The target was a putative pterin-4-alpha-carbinolamine dehydratase.

Target sequence: MELTDKRCAPCEGGTPPLSGEEAQSLLQELNASAEAQKTPWTVTADERQLKKGFKLKNFVEAVDFVNRIKDVAEEESHHPDLEVGYGKVVVRLTTHAIGGLSENDFILAAKIDALRS

Starting minibinder: MSADHLEALLRLLAEEIRSWSASERYVLELRDGWVRLRWSDPGEPAPSRASFAALFADDDPDDAEIRARIRRFRERRRARLAS

Co-folded model of the target and the binder:
């Protein structure tokens, strides 16, 4: 079952974050579907965030991309932190309720990647 | 915040920044519950209330207030750089 076929599920505050090994396994799965020349997703050094930068032609295309990300995030009830500049969108994912990464972060990352194909 | 609301906000921002120079390097930060502008230039001071413009926040600013916040955000930087 591909990450994009899954749905985000509520993540209660008592749930432990993914271990570093679990996160790296999901990261390898996530990045296996990345297209050539795409910047791969990375896990931050503190193991709490999943991050990727996307390059676009200009602000209008970055806005269009952000609007599509918003639609997916609303559908999944899981929302990224976004930074938008001229021709660039940086996506950061974390599960605030548990203070770290969950499978939801990887599911949403895969669906965001799918918006580019 | 709804996808329609975000699109309207981003269109309003695009109108205001159309005349900005390439050296006016902004970043729009989108989080759950708020949207704000900051400067991304190397050497910009650490973020503070005076160093960003809140475009979506609990006070629910209307379009005119949002435009005013964007303009003040730009003018504060221009004043700082002129001093």
């Amino acid at each position: 079952m591909e990450l994009t076929d899954k749905r985000c599920a509520p993540c209660e505050g008592g749930t432990p974050p993914l271990s570093g090994e679990e996160a790296q396994s999901l990261l390898q799965e996530l990045n296996a579907s990345a297209e050539a020349q795409k910047t791969p997703w990375t896990v931050t050094a503190d193991e709490r965030q999943l991050k990727k930068g996307f390059k676009l032609k200009n602000f209008v295309e970055a806005v269009d991309f952000v609007n599509r990300i918003k639609d997916v995030a609303e559908e999944e009830s899981h929302h990224p932190d976004l930074e938008v500049g001229y021709g660039k969108v940086v996506v950061r994912l974390t599960t605030h309720a548990i203070g770290g990464l969950s499978e939801n972060d990887f599911i949403l990352a895969a669906k965001i990647d799918a918006l580019r194909s | 915040m709804s996808a329609d609301h975000l699109e309207a906000l981003l269109r309003l921002l695009a109108e205001e920044i159309r005349s900005w120079s390439a050296s006016e390097r902004y970043v729009l930060e989108l989080r759950d519950g708020w949207v704000r502008l900051r400067w991304s230039d190397p050497g910009e001071p650490a973020p503070s209330r005076a160093s960003f413009a809140a475009l979506f926040a609990d006070d629910d600013p209307d379009d005119a207030e949002i435009r005013a916040r964007i303009r003040r955000f730009r003018e504060r930087r221009r004043a700082r750089l002129a001093s």

All structures and outcomes here were predicted computationally, and none was tested by experiment.

The first candidate made two swaps in the binder, M1L and L6A. M1 had a backbone hydrogen bond to the target's K70, and L6, in the first helix, lay against that same lysine. Predicted affinity was far lower. No reliable binding pose emerged, perhaps because alanine left K70 uncovered, though either swap could have been responsible.

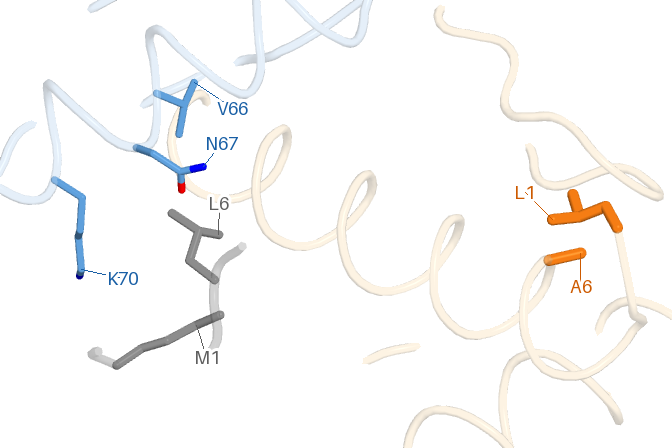
M1L and L6A on the parent's pose, with old side chains gray, new ones orange and target V66, N67 and K70 blue. These views use one predicted model apiece and draw its polar contacts as dashes; only those that persist from model to model count as bonds in the text.

L6Y changed only the leucine resting on target K70. This candidate was predicted to bind much more weakly. It could not be placed with confidence, suggesting that a bulky, polar-tipped ring fitted poorly against the lysine's hydrocarbon stem.

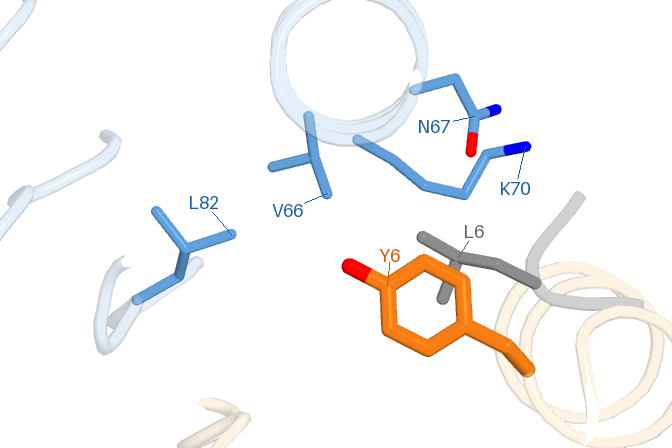
L6Y beside target V66, N67, K70 and L82.

In the binder's first strand, L30H replaced a leucine that touched target L82 and V84 and paired its backbone with L82. The predicted loss was large. The pose became uncertain, probably because polar histidine was costly to bury among these hydrophobic residues.

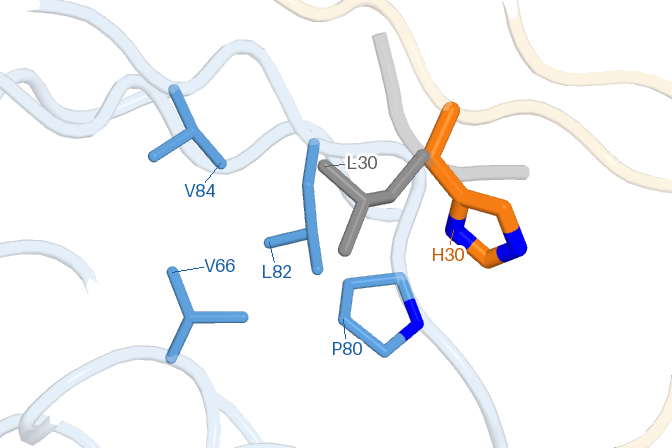
L30H with target V66, P80, L82 and V84.

A3M and L6S came together in the first helix, where A3 grazed target N67, K70 and D71 and L6 leaned on K70. The pair was computed to be unfavorable. No dependable complex was found; serine plausibly gave up leucine's nonpolar contact, but its effect was not isolated.

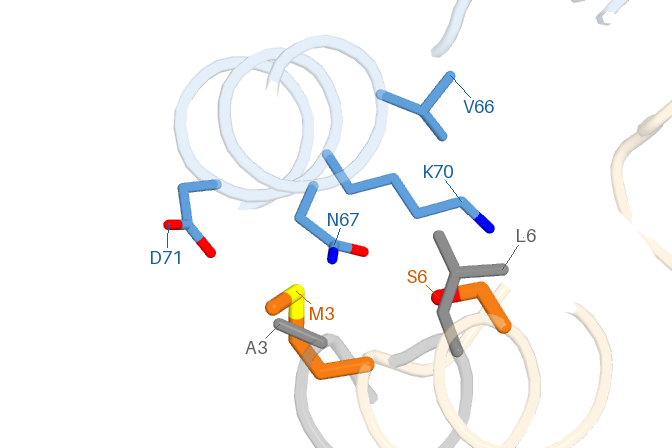
A3M and L6S near target V66, N67, K70 and D71.

E7H altered a helix glutamate that only brushed the target's N67. Predicted affinity was lower. Histidine made a hydrogen bond to N67, so the contacts did not explain the loss.

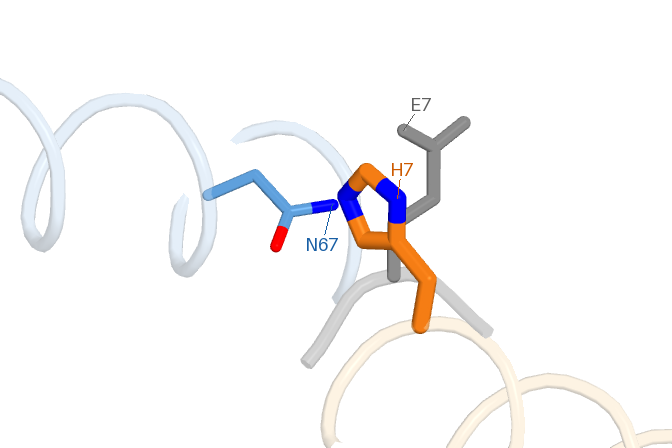
E7H next to target N67.

The next candidate combined L10R, Y26E and E29D. In the helix, L10 lay against target V63; on the first strand, Y26 touched target F59 and E29 sat near the like-charged target E83. Binding was predicted to be far weaker. There was no trustworthy pose, and putting charges at two hydrophobic contacts seemed the likeliest cause.

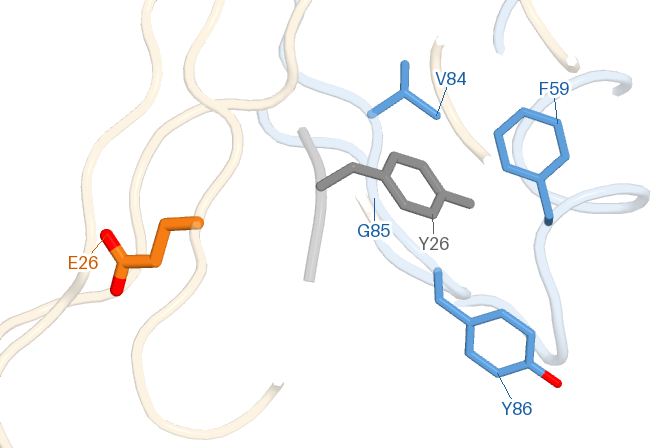
Y26E on the parent's pose, with target F59, V84, G85 and Y86.

L13F and A14L enlarged two helix residues that both touched the target's F59. The candidate was predicted to bind more tightly and became the parent. Both new side chains met F59, and L14 also reached target V63. Elsewhere, binder A3 settled against target K70 and E74, binder M1 lost its hydrogen bond, and binder R31 approached the like-charged target R92. Fuller burial of the hydrophobic patch probably helped, though neither swap could be credited alone.

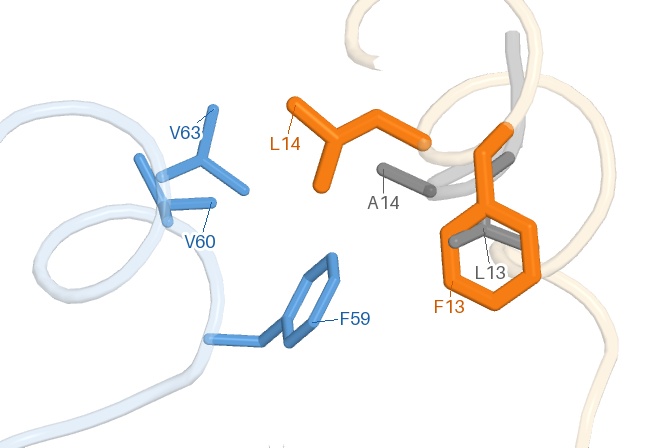
L13F and A14L with target F59, V60 and V63.

L30I exchanged the strand leucine lying on target L82 and V84 for its isomer. This brought a predicted gain and was carried forward. I30 kept the backbone bond and packing with L82 but not the V84 contact, while binder R31 no longer sat near target R92. Isoleucine's preference for strands may have steadied the pairing.

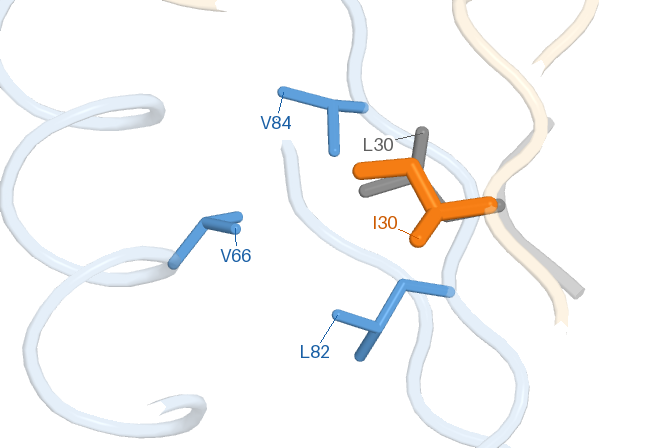
L30I among target V66, L82 and V84.

A3L, F13Y and R31S were tried together. A3 had rested on target K70 and E74, and F13 on target F59; R31 had packed and formed a salt bridge with target D81 while hydrogen bonding to the backbone of target L82. Predicted affinity fell sharply. L3 kept alanine's partners, but Y13 scarcely reached F59 and S31 made only a hydrogen bond to D81. Binder Y26 also left F59, and binder E7 neared the acidic target D71. Both the exposed F59 and the missing salt bridge may have contributed.

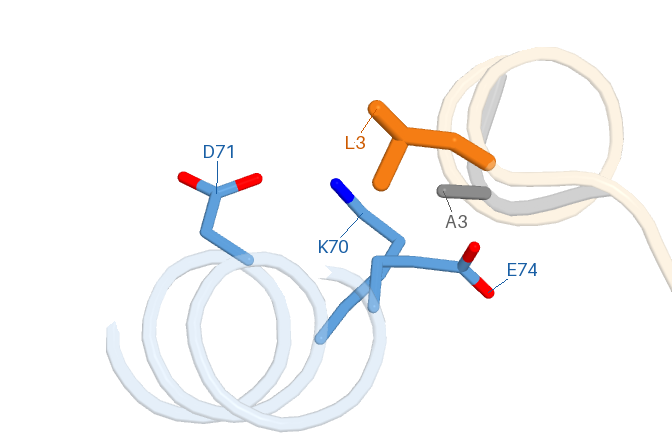
A3L near target K70, D71 and E74.

R31E reversed the charge of the arginine that engaged target D81 and L82. The swap was computed to be unfavorable. Glutamate still touched D81, but the salt bridge and hydrogen bond were gone, and the neighboring acids presumably repelled each other.

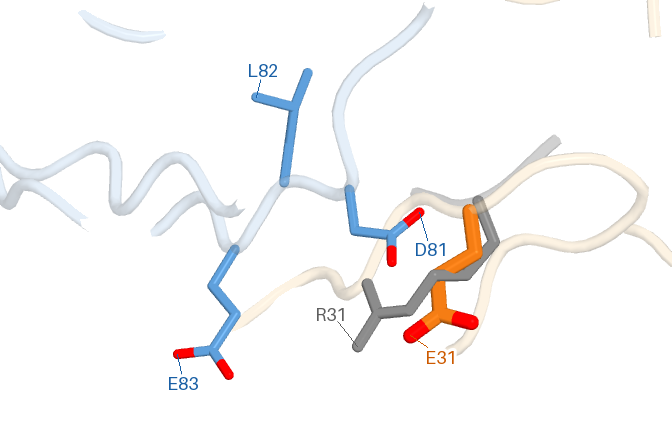
R31E with target D81, L82 and E83.

A3D put an acid where alanine had met target K70 and E74. Weaker binding was predicted. Aspartate kept both contacts, and binder Y26 gained one with target G85. Any attraction to K70 may have been outweighed by the nearby E74 and the cost of shedding water.

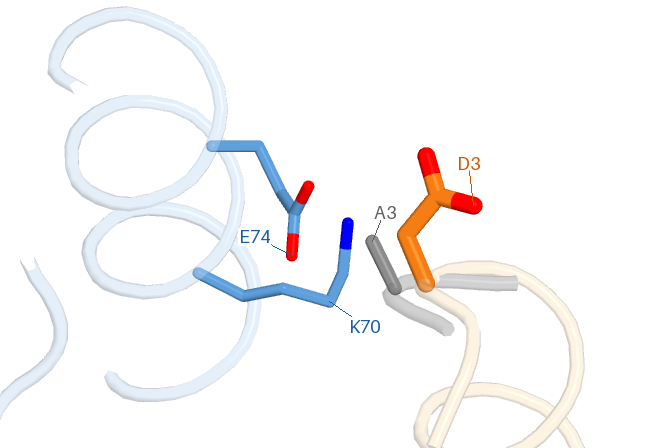
A3D beside target K70 and E74.

L6D and I30Y changed the helix's contact with target K70 and the strand's contact with target L82, respectively. The result was a large predicted loss. The binder had no well-defined position, consistent with both sites preferring aliphatic side chains, although the two effects could not be separated.

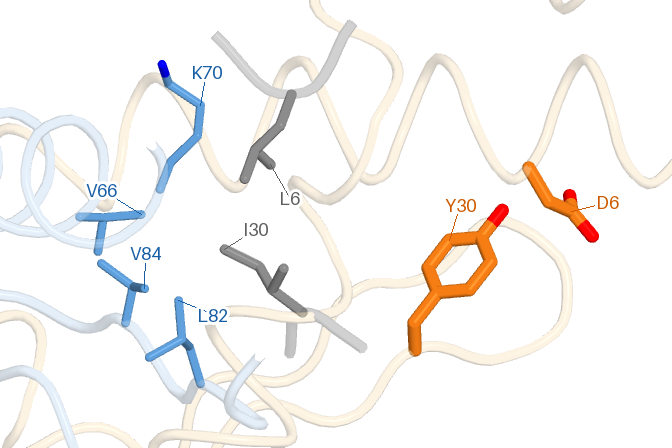
L6D and I30Y on the parent's pose, with target V66, K70, L82 and V84.

In the helix, A8L changed a residue with no lasting target contact, while F13L restored the original leucine at target F59. This candidate was predicted to bind far more weakly. Its pose was unresolved, hinting that the aromatic ring mattered, though the added leucine at position 8 could also have hurt.

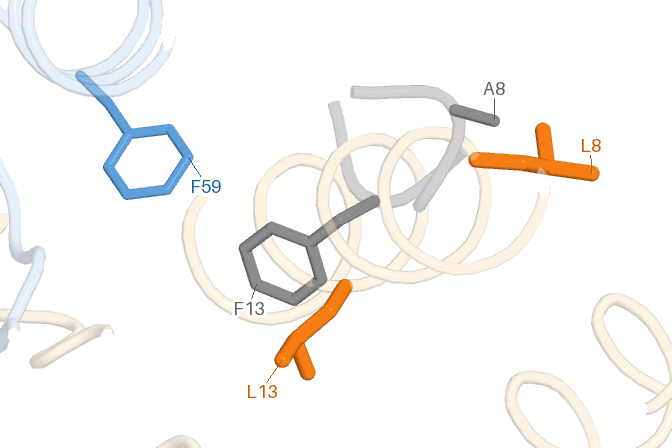
F13L and A8L on the parent's pose, with target F59.

L28V shortened a strand residue whose backbone paired with target V84. Predicted affinity dropped. The backbone bond survived, leaving no clear explanation in the contacts.

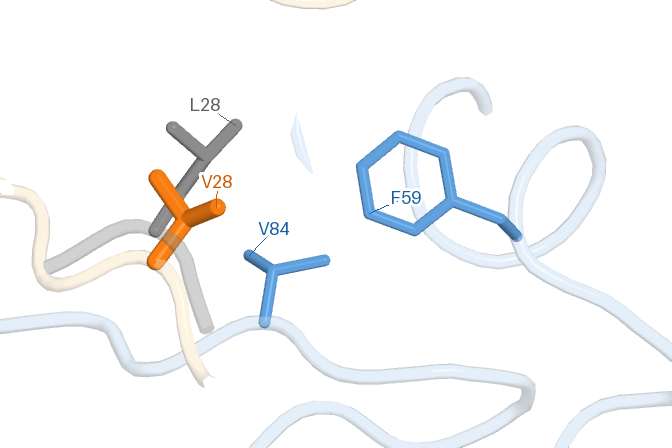
L28V near target F59 and V84.

E7W replaced a glutamate that, in this parent, lay against target N67 and K70 and formed a salt bridge with the lysine. It was computed to be strongly unfavorable. Tryptophan touched only N67, so losing the charge pair probably accounted for part of the cost.

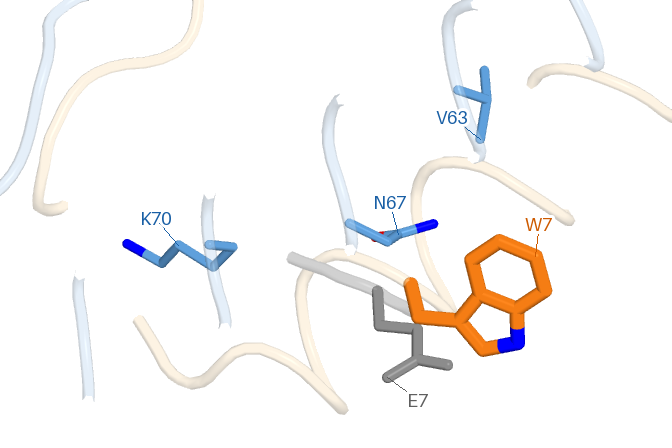
E7W with target V63, N67 and K70.

Another candidate carried L12V in the helix, Y26P in the first strand and A46D in a loop. Of the old residues, only Y26 consistently touched the target, at F59. Predicted affinity was higher, and all three swaps passed into the parent. P26 still met F59, V12 and D46 made no steady contact, and binder V27 lost its contact with target E83. Proline may have stiffened the backbone in a useful shape, but indirect effects of the other swaps were also possible.

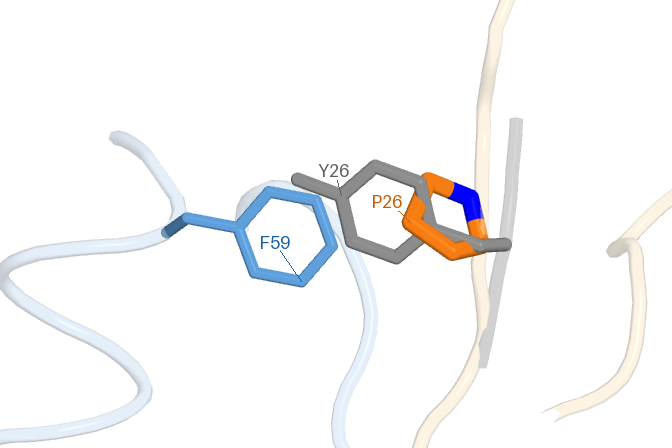
Y26P beside target F59.

A3S and L28F altered the alanine on target K70 and E74 and the leucine paired with target V84. Together they gave a predicted loss. The old contacts persisted, and S3 added a hydrogen bond to K70. Binder R25 also reached target F59, while binder V27 touched target E83 and binder R31 formed a salt bridge with it. These additions left the outcome unexplained.

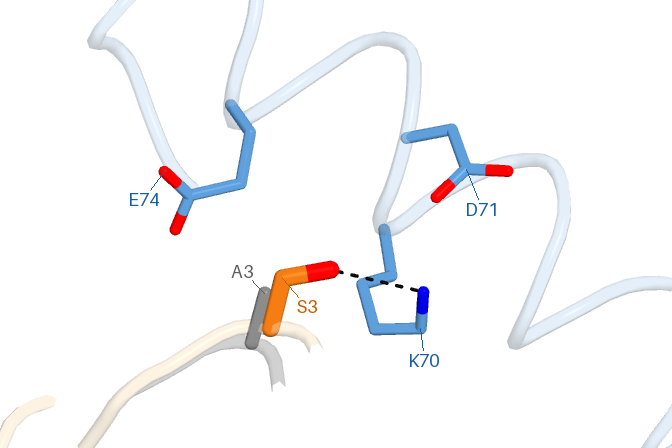
A3S near target K70, D71 and E74.

L14F, I30R and R38K were then combined. L14 had covered target F59, V60 and V63, I30 had paired and packed with target L82, and R38, in the second strand, had formed a salt bridge with target E83. Much weaker binding was predicted. No convincing pose remained; an arginine at hydrophobic position 30 was the chief suspect, though it was not tested alone.

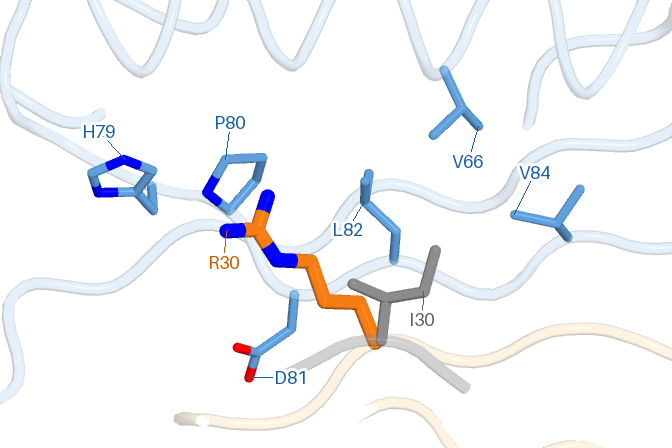
I30R on the parent's pose, with target V66, H79, P80, D81, L82 and V84.

The best design carried L12V, L13F, A14L, Y26P, L30I and A46D. Its interface was modelled with confidence, and it was predicted to bind far more tightly than the start.

Final sequence: MSADHLEALLRVFLEEIRSWSASERPVLEIRDGWVRLRWSDPGEPDPSRASFAALFADDDPDDAEIRARIRRFRERRRARLAS

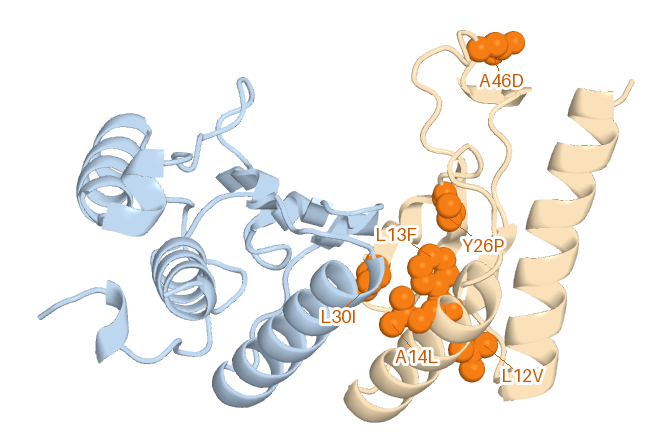
The final complex, with the target pale blue, the binder pale orange and side chains changed from the start as orange spheres.

Overall, the predictions favored hydrophobic cover for the target's F59, V60 and V63, supplied by binder L10, F13, L14, I17 and P26. They also favored a binder strand pairing through positions 28 and 30 with target V84 and L82, with leucine at 28 and isoleucine at 30. Around target K70, the preferred binder residues were a small alanine at 3, leucine at 6 and a salt-bridging glutamate at 7, while binder R31 and R38 complemented the target's acidic D81 and E83.

The predictions argued against polar or aromatic replacements at binder positions 6 and 30, rings at 7 and an acid at 31. Charges facing F59 and V63 also looked unfavorable, although that evidence came only from combined swaps. An added hydrogen bond was not enough by itself to raise predicted affinity.